The target is a carboxymuconolactone decarboxylase family protein.

Target sequence: MSQVELLTAEQAPLLAQPFYARGDPGPIVRALAHVPELMEPALSFIAAAFGPSQLDSRLKEIVVLRVSAANRCHYCIETHTGVAQRMCFSAEEIAALRREAPPPSAWGDVEHALLAFSDALSDHPDKATASLRPLFGEAEIVELVTVGSATIMLNRFATSLGLPA

Starting nanobody, numbered sequentially along the chain: QVQLVQSGGGLVQAGGSLRLSCAASVRIRNLILMGWYRQAPGKQRELVADIDDGGRKKYADSGKGRFTISRDNAKNTVYLQMNRLKPEDTAVYYCHALRYYYYLDEAWGQGTQVTVSS

Folding the sequences together gives this model.
Amino acid sequence: MSQVELLTAEQAPLLAQPFYARGDPGPIVRALAHVPELMEPALSFIAAAFGPSQLDSRLKEIVVLRVSAANRCHYCIETHTGVAQRMCFSAEEIAALRREAPPPSAWGDVEHALLAFSDALSDHPDKATASLRPLFGEAEIVELVTVGSATIMLNRFATSLGLPA
Amino acid sequence: QVQLVQSGGGLVQAGGSLRLSCAASVRIRNLILMGWYRQAPGKQRELVADIDDGGRKKYADSGKGRFTISRDNAKNTVYLQMNRLKPEDTAVYYCHALRYYYYLDEAWGQGTQVTVSS
């Protein structure tokens, strides 16, 4: 199903080998290994965008999973469902983020703003931050847009290459 | 890459307490979550407790009310305080961490034996 061979450690060029040091690094890394010059910049950017920062990782994971669901990226939906399960999201919350159920009644303004942002970002980027402005400072808004945009990039990458979940 | 070094554990009588420690080779503020799993002989490895970077905690039913997870960012260490221990808590306990590094990156500690005698 993948549109390119997902390189094994034996197949990957020498420059890619550090990314295989701990076993199978997964489909994104195995696909990027075709273009080893892109691996470090791309993976470092993703790590900086998605990792812990002044924004709570829970808020970032809301955006990542919800954007992925809006774009119907199967690989990203399944991967980030797993992350959310481990990050203390309930089954009800995960179903909502996957767009399979309505938002939980316990969610407040912050969660609703993140859903509205995530749902709008791909098709209406010029209007997507409206929900965030009452609740977040400018640095936080820039970071949330960065997280959402990195997610869209990964959604397009994974979907166009047919990466398996 | 991330190395997790465990300490604590050992033999304790039922009703006793132990504190497990797990020190990380990277700043734990850079980890999405850390936690503890356990594996008794002949059983599957199971979650005991997780703590995420925001301080939210998750406990498995088996230790709920008896076990407390905590972290000390200055010491790069996560702790599991286990109180009112029972023989069924006997297992090898594993520290676990998750981060974004080369996308998703997991690490496990070496394991420590906890034995609860009746």

All structures and binding effects described here are computed predictions, not measurements.

What does Leu104Pro do in the binder's CDR3 loop, where the leucine rests against target Val83?

It is expected to reduce affinity sharply, so the starting design remains the template, meaning the best design so far. No reliable pose emerges. Proline restricts the backbone and may distort the loop.

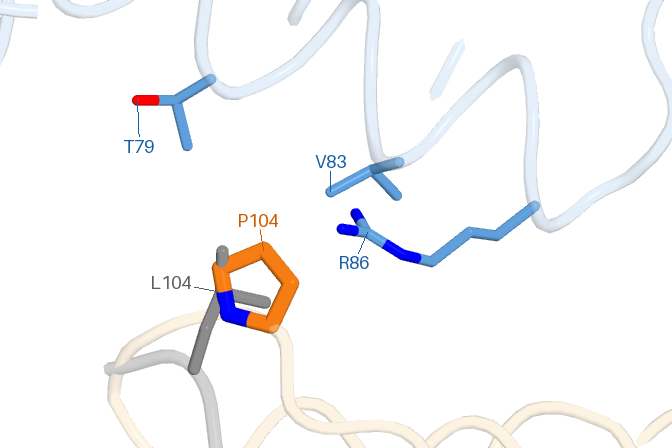
Leu104Pro, with the old side chain gray, the new one orange, and target Thr79, Val83 and Arg86 blue. These views use one predicted model apiece and draw its polar contacts as dashes; the text goes by what most predictions agree on, which may be fewer bonds.

How do Ile32Thr and Asp50Glu fare together, when the isoleucine grazes target Pro52 and Met87 and the aspartate grazes target Arg86?

Affinity is expected to fall, and neither mutation is kept. Binder Thr32 settles against target Met87 and binder Glu50 makes only light contact, while binder Leu33 and Asp53 lose some packing. Either mutation could be responsible.

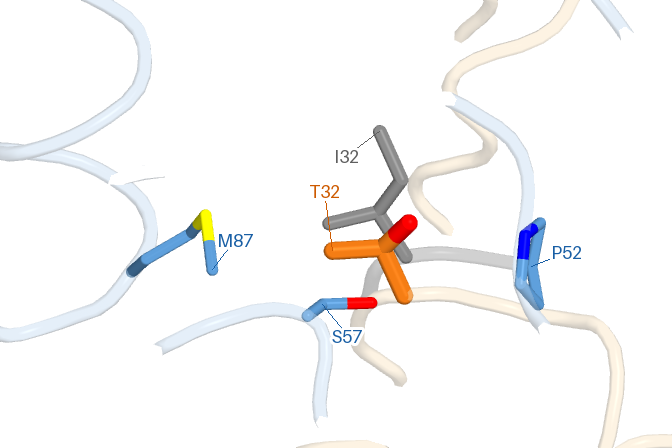
Ile32Thr with target Pro52, Ser57 and Met87.

What follows from Tyr102Val, which replaces a ring lying against target Phe19 and Leu43?

This round is expected to reduce affinity, and the template stands. Valine meets target Val29 and Leu43 but misses Phe19. Binder Tyr100 and Tyr103 also lose contacts, suggesting that the ring helps position its neighbours.

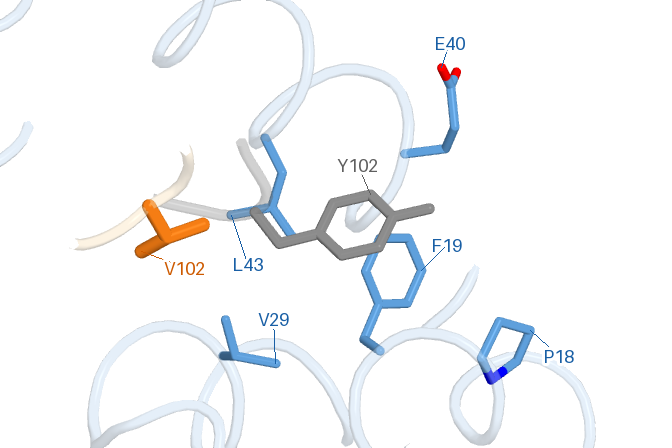
Tyr102Val with target Phe19, Val29 and Leu43.

What about Leu31Phe in CDR1, where the leucine only brushes target Pro52?

It is expected to enhance affinity and enters the template. Phenylalanine touches that proline just as lightly, so its own contacts do not explain the gain.

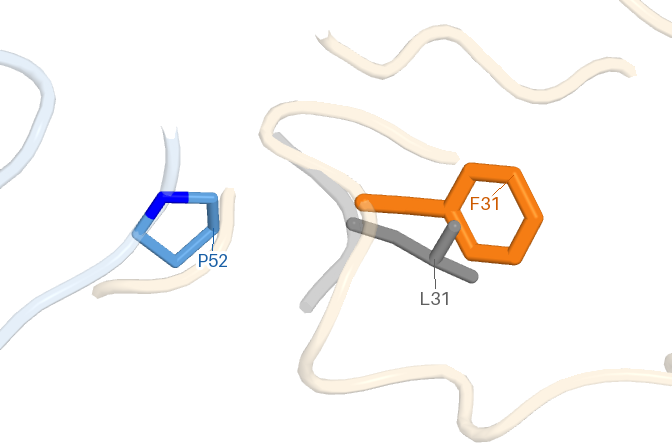
Leu31Phe beside target Pro52.

How does Tyr103Phe affect a residue that lies against target Ile28, Ile46 and Thr79 and hydrogen-bonds to His80?

Reduced affinity is expected, so tyrosine stays. Phenylalanine retains only target Ile46, and binder Tyr100 loses its hydrogen bonds too. The missing hydroxyl probably helps organize the polar groups around target His80.

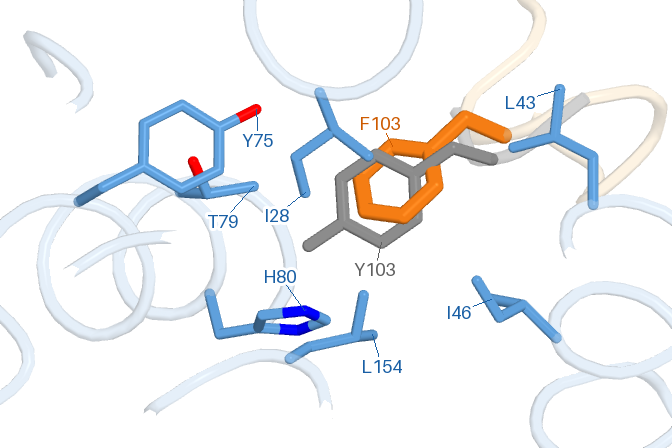
Tyr103Phe with target Ile28, Ile46, Thr79 and His80.

What happens when Asp50Ile replaces the CDR2 aspartate that skims target Arg86?

The mutation is expected to enhance affinity and is carried forward. Isoleucine lightly touches target Arg86 and Cys88, and binder Asp53 regains a hydrogen bond to the backbone of target Ser57, though binder His96 loses one to target Arg86. A nonpolar side chain may suit this edge better than an acid.

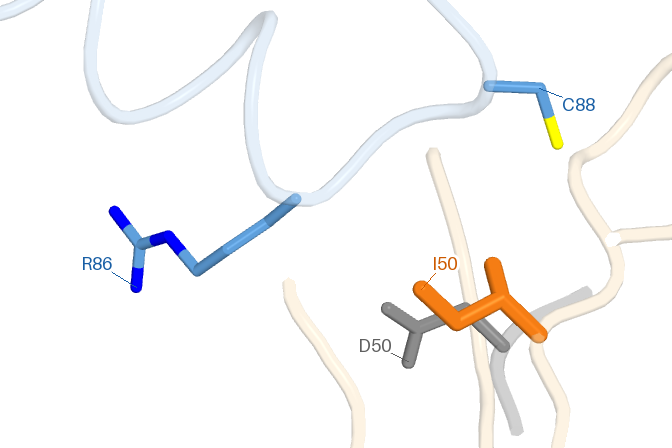
Asp50Ile with target Arg86 and Cys88.

What comes of Tyr100Asn, given that the tyrosine sits against target Ala47, Phe50, Gly51, Glu61 and His80, hydrogen-bonding to the last two?

Expected affinity drops, and the template is unchanged. The pose shifts, with asparagine making just a hydrogen bond to the backbone of target Ala47. It is probably too small to fill the ring's place.

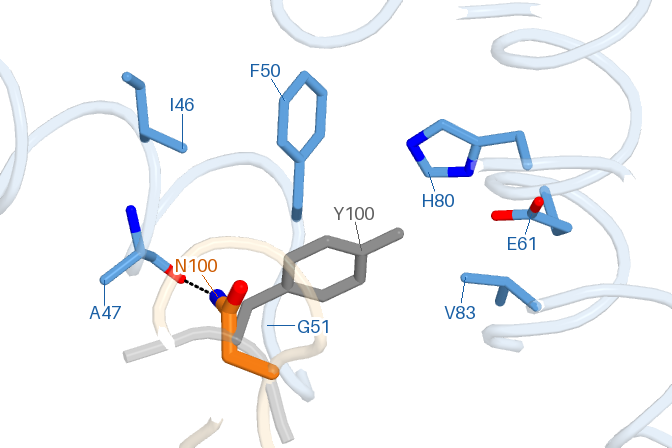
Tyr100Asn with target Ala47, Phe50, Glu61 and His80.

And Tyr100Glu, which exchanges that same ring, between target Phe50, Glu61 and His80, for an acid?

A large reduction in affinity is expected, so it is dropped. Glutamate keeps only target Phe50, and binder Tyr103 loses packing. Besides the loss of the ring, a negative charge near target Glu61 is likely unfavorable.

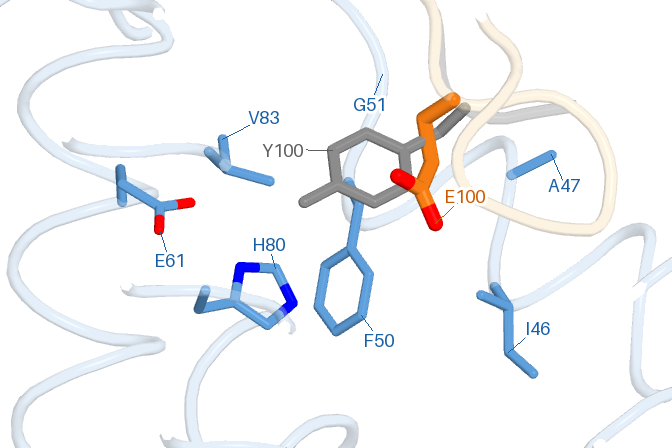
Tyr100Glu with target Phe50, Glu61 and His80.

What if Tyr102Phe and Leu104Asn are combined, altering residues that touch target Phe19 and Val83, respectively?

The pair is expected to reduce affinity greatly and is set aside. In a shifted pose, binder Phe102 moves to target Ile28, Ile46, Phe50, His80 and Leu154, while binder Asn104 hardly makes contact. Binder Tyr100 loses its hold on target Phe50 and Glu61. This rearrangement may be the cost, but it cannot be assigned to either mutation.

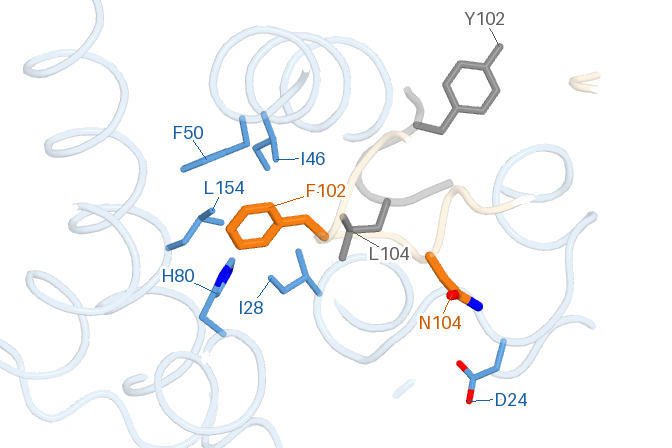
Tyr102Phe and Leu104Asn, with the old binder overlaid on the new pose, near target Asp24, Ile46, Phe50 and His80.

How does Tyr100Lys fare, putting a positive charge where the ring meets target Phe50 and bonds to Glu61 and His80?

It is expected to reduce affinity and is not kept. Lysine touches target Phe50 and forms a salt bridge with Glu61, but the pose moves. Charge pairing apparently cannot replace the ring's broad packing.

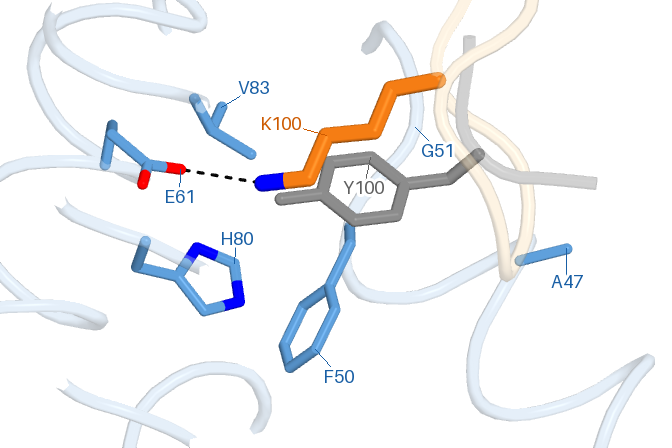
Tyr100Lys with target Phe50, Glu61 and His80.

What does Arg56Ser do, when the arginine forms a salt bridge with target Asp56 and lies against the like-charged target Arg58?

Enhanced affinity is expected, and the serine joins the template. It has no lasting target contact, but binder Ile32 gains packing with target Gly51, and binder Ile50 with target Met87 and Cys88. That packing and the relief of repulsion may outweigh the lost bridge.

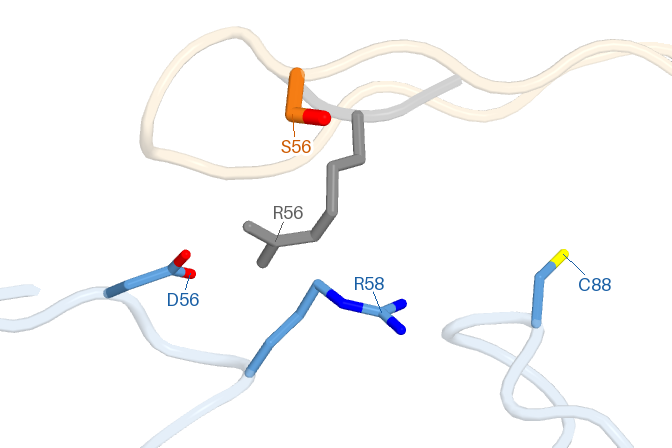
Arg56Ser with target Asp56, Arg58 and Cys88.

What results from Tyr100Asp with Tyr102Trp, where the first tyrosine contacts target Ala47, Phe50, Glu61 and His80, and the second target Phe19?

Expected affinity falls steeply, so both tyrosines stay. The pose changes, and aspartate only grazes target Phe50, while tryptophan lodges among target Phe50, Val64, Cys76, His80, Thr151 and Leu154. These contacts seem not to compensate for the disturbed loop, though the two effects cannot be separated.

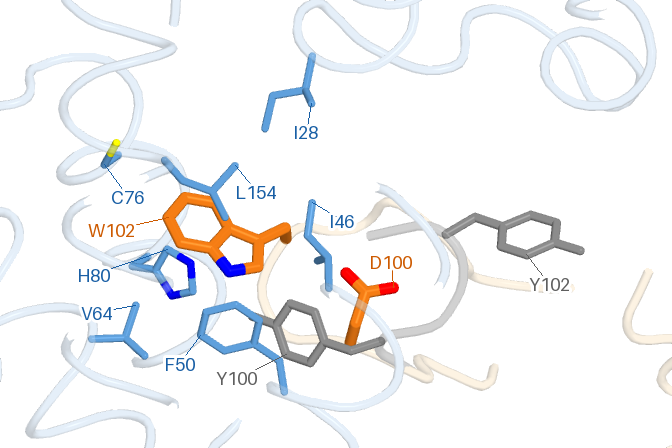
Tyr100Asp and Tyr102Trp, with the old binder overlaid on the new pose, near target Phe50, Val64, Cys76 and His80.

How about Asp52Ser with Arg99Gln, when the aspartate sits near target Asp56 and the arginine near target Arg22?

Together they are expected to enhance affinity, and both are carried forward. Serine hydrogen-bonds to target Asp56 and rests against Arg58, while glutamine brushes target Arg22. Each mutation removes a like-charge pairing, a plausible benefit, although neither is tested alone.

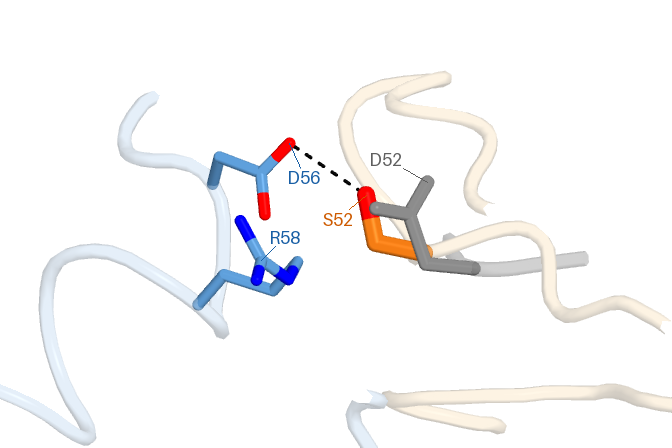
Asp52Ser with target Asp56 and Arg58.

What is the effect of Gly54Asn, at a glycine in faint contact with target Asp56?

The round is expected to reduce affinity, and glycine remains. Asparagine presses against target Asp56, while binder Asp53 loses packing with target Ser57. The turn may need glycine's flexibility.

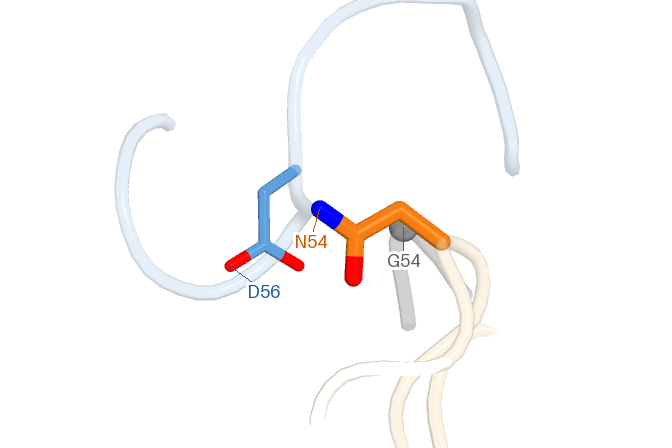
Gly54Asn beside target Asp56.

What do Ile32Tyr and Glu106Trp do, replacing an isoleucine nestled against target Gly51, Pro52, Ser57 and Met87 and a glutamate salt-bridged to target Arg86?

They are expected to reduce affinity severely, and the template holds. No dependable pose is found, so crowding by the larger rings and loss of the salt bridge are only possible explanations.

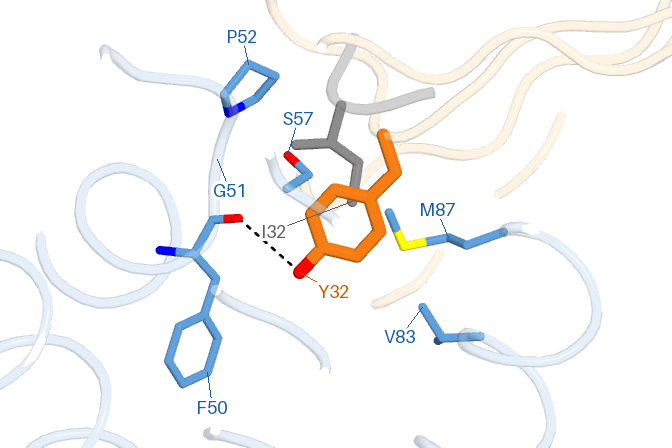
Ile32Tyr with target Gly51, Pro52, Ser57 and Met87.

What does Tyr103Asp do where the tyrosine leans on target Ile28 and Ile46 and hydrogen-bonds to His80?

Lower affinity is expected, and the mutation is left out. Aspartate merely skims target Pro25, Ile28, Val29 and Tyr75. It is probably too short and too polar for this largely hydrophobic patch.

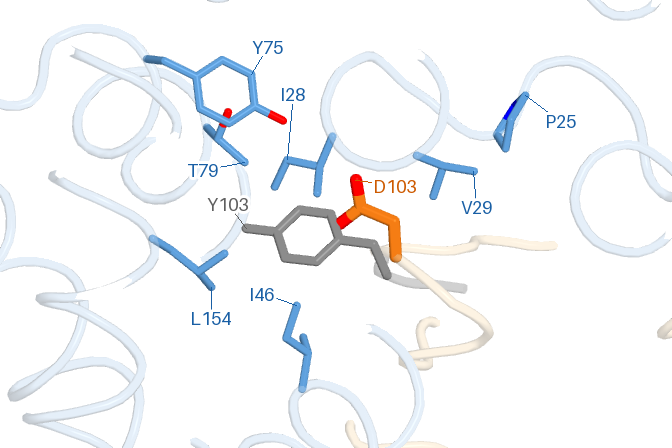
Tyr103Asp with target Pro25, Ile28, Val29, Ile46 and Tyr75.

Which design comes out best?

The one carrying Leu31Phe, Asp50Ile, Asp52Ser, Arg56Ser and Arg99Gln. Together these are expected to enhance affinity greatly over the start, and the interface is predicted with confidence.

Its sequence: QVQLVQSGGGLVQAGGSLRLSCAASVRIRNFILMGWYRQAPGKQRELVAIISDGGSKKYADSGKGRFTISRDNAKNTVYLQMNRLKPEDTAVYYCHALQYYYYLDEAWGQGTQVTVSS

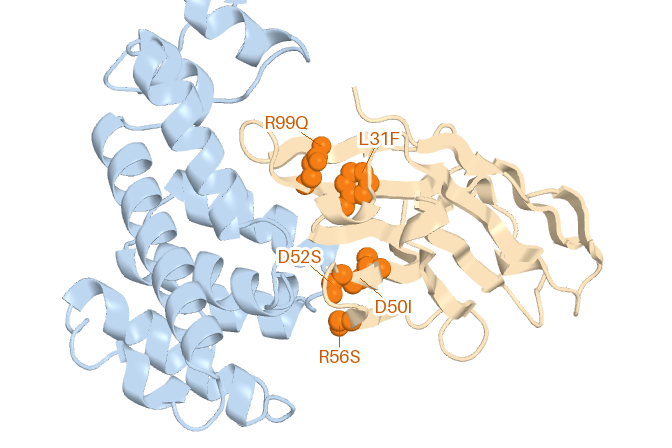
The final complex, with the target pale blue, the binder pale orange and the mutated side chains as orange spheres.

What does this target want from a binder?

The predictions favor keeping the aromatic core of CDR3: binder Tyr100 against target Ala47 and Phe50, binder Tyr102 against target Phe19, and binder Tyr103 against target Ile28 and Ile46, with a hydrogen bond to His80. Nearby, binder Leu104 covers target Val83, and the binder's acidic Asp105 and Glu106 pair with target Arg22 and Arg86.

Around that core, they favor nonpolar side chains at binder positions 31, 32 and 50, the last two meeting target Met87. Small, neutral residues suit binder positions 52 and 56, near target Asp56 and Arg58, where either charge can find a like-charged neighbour.

They disfavor small or charged replacements for those three tyrosines, removal of the hydroxyl at binder position 103, and changes that may strain the binder's loops, such as proline at 104 or asparagine at 54.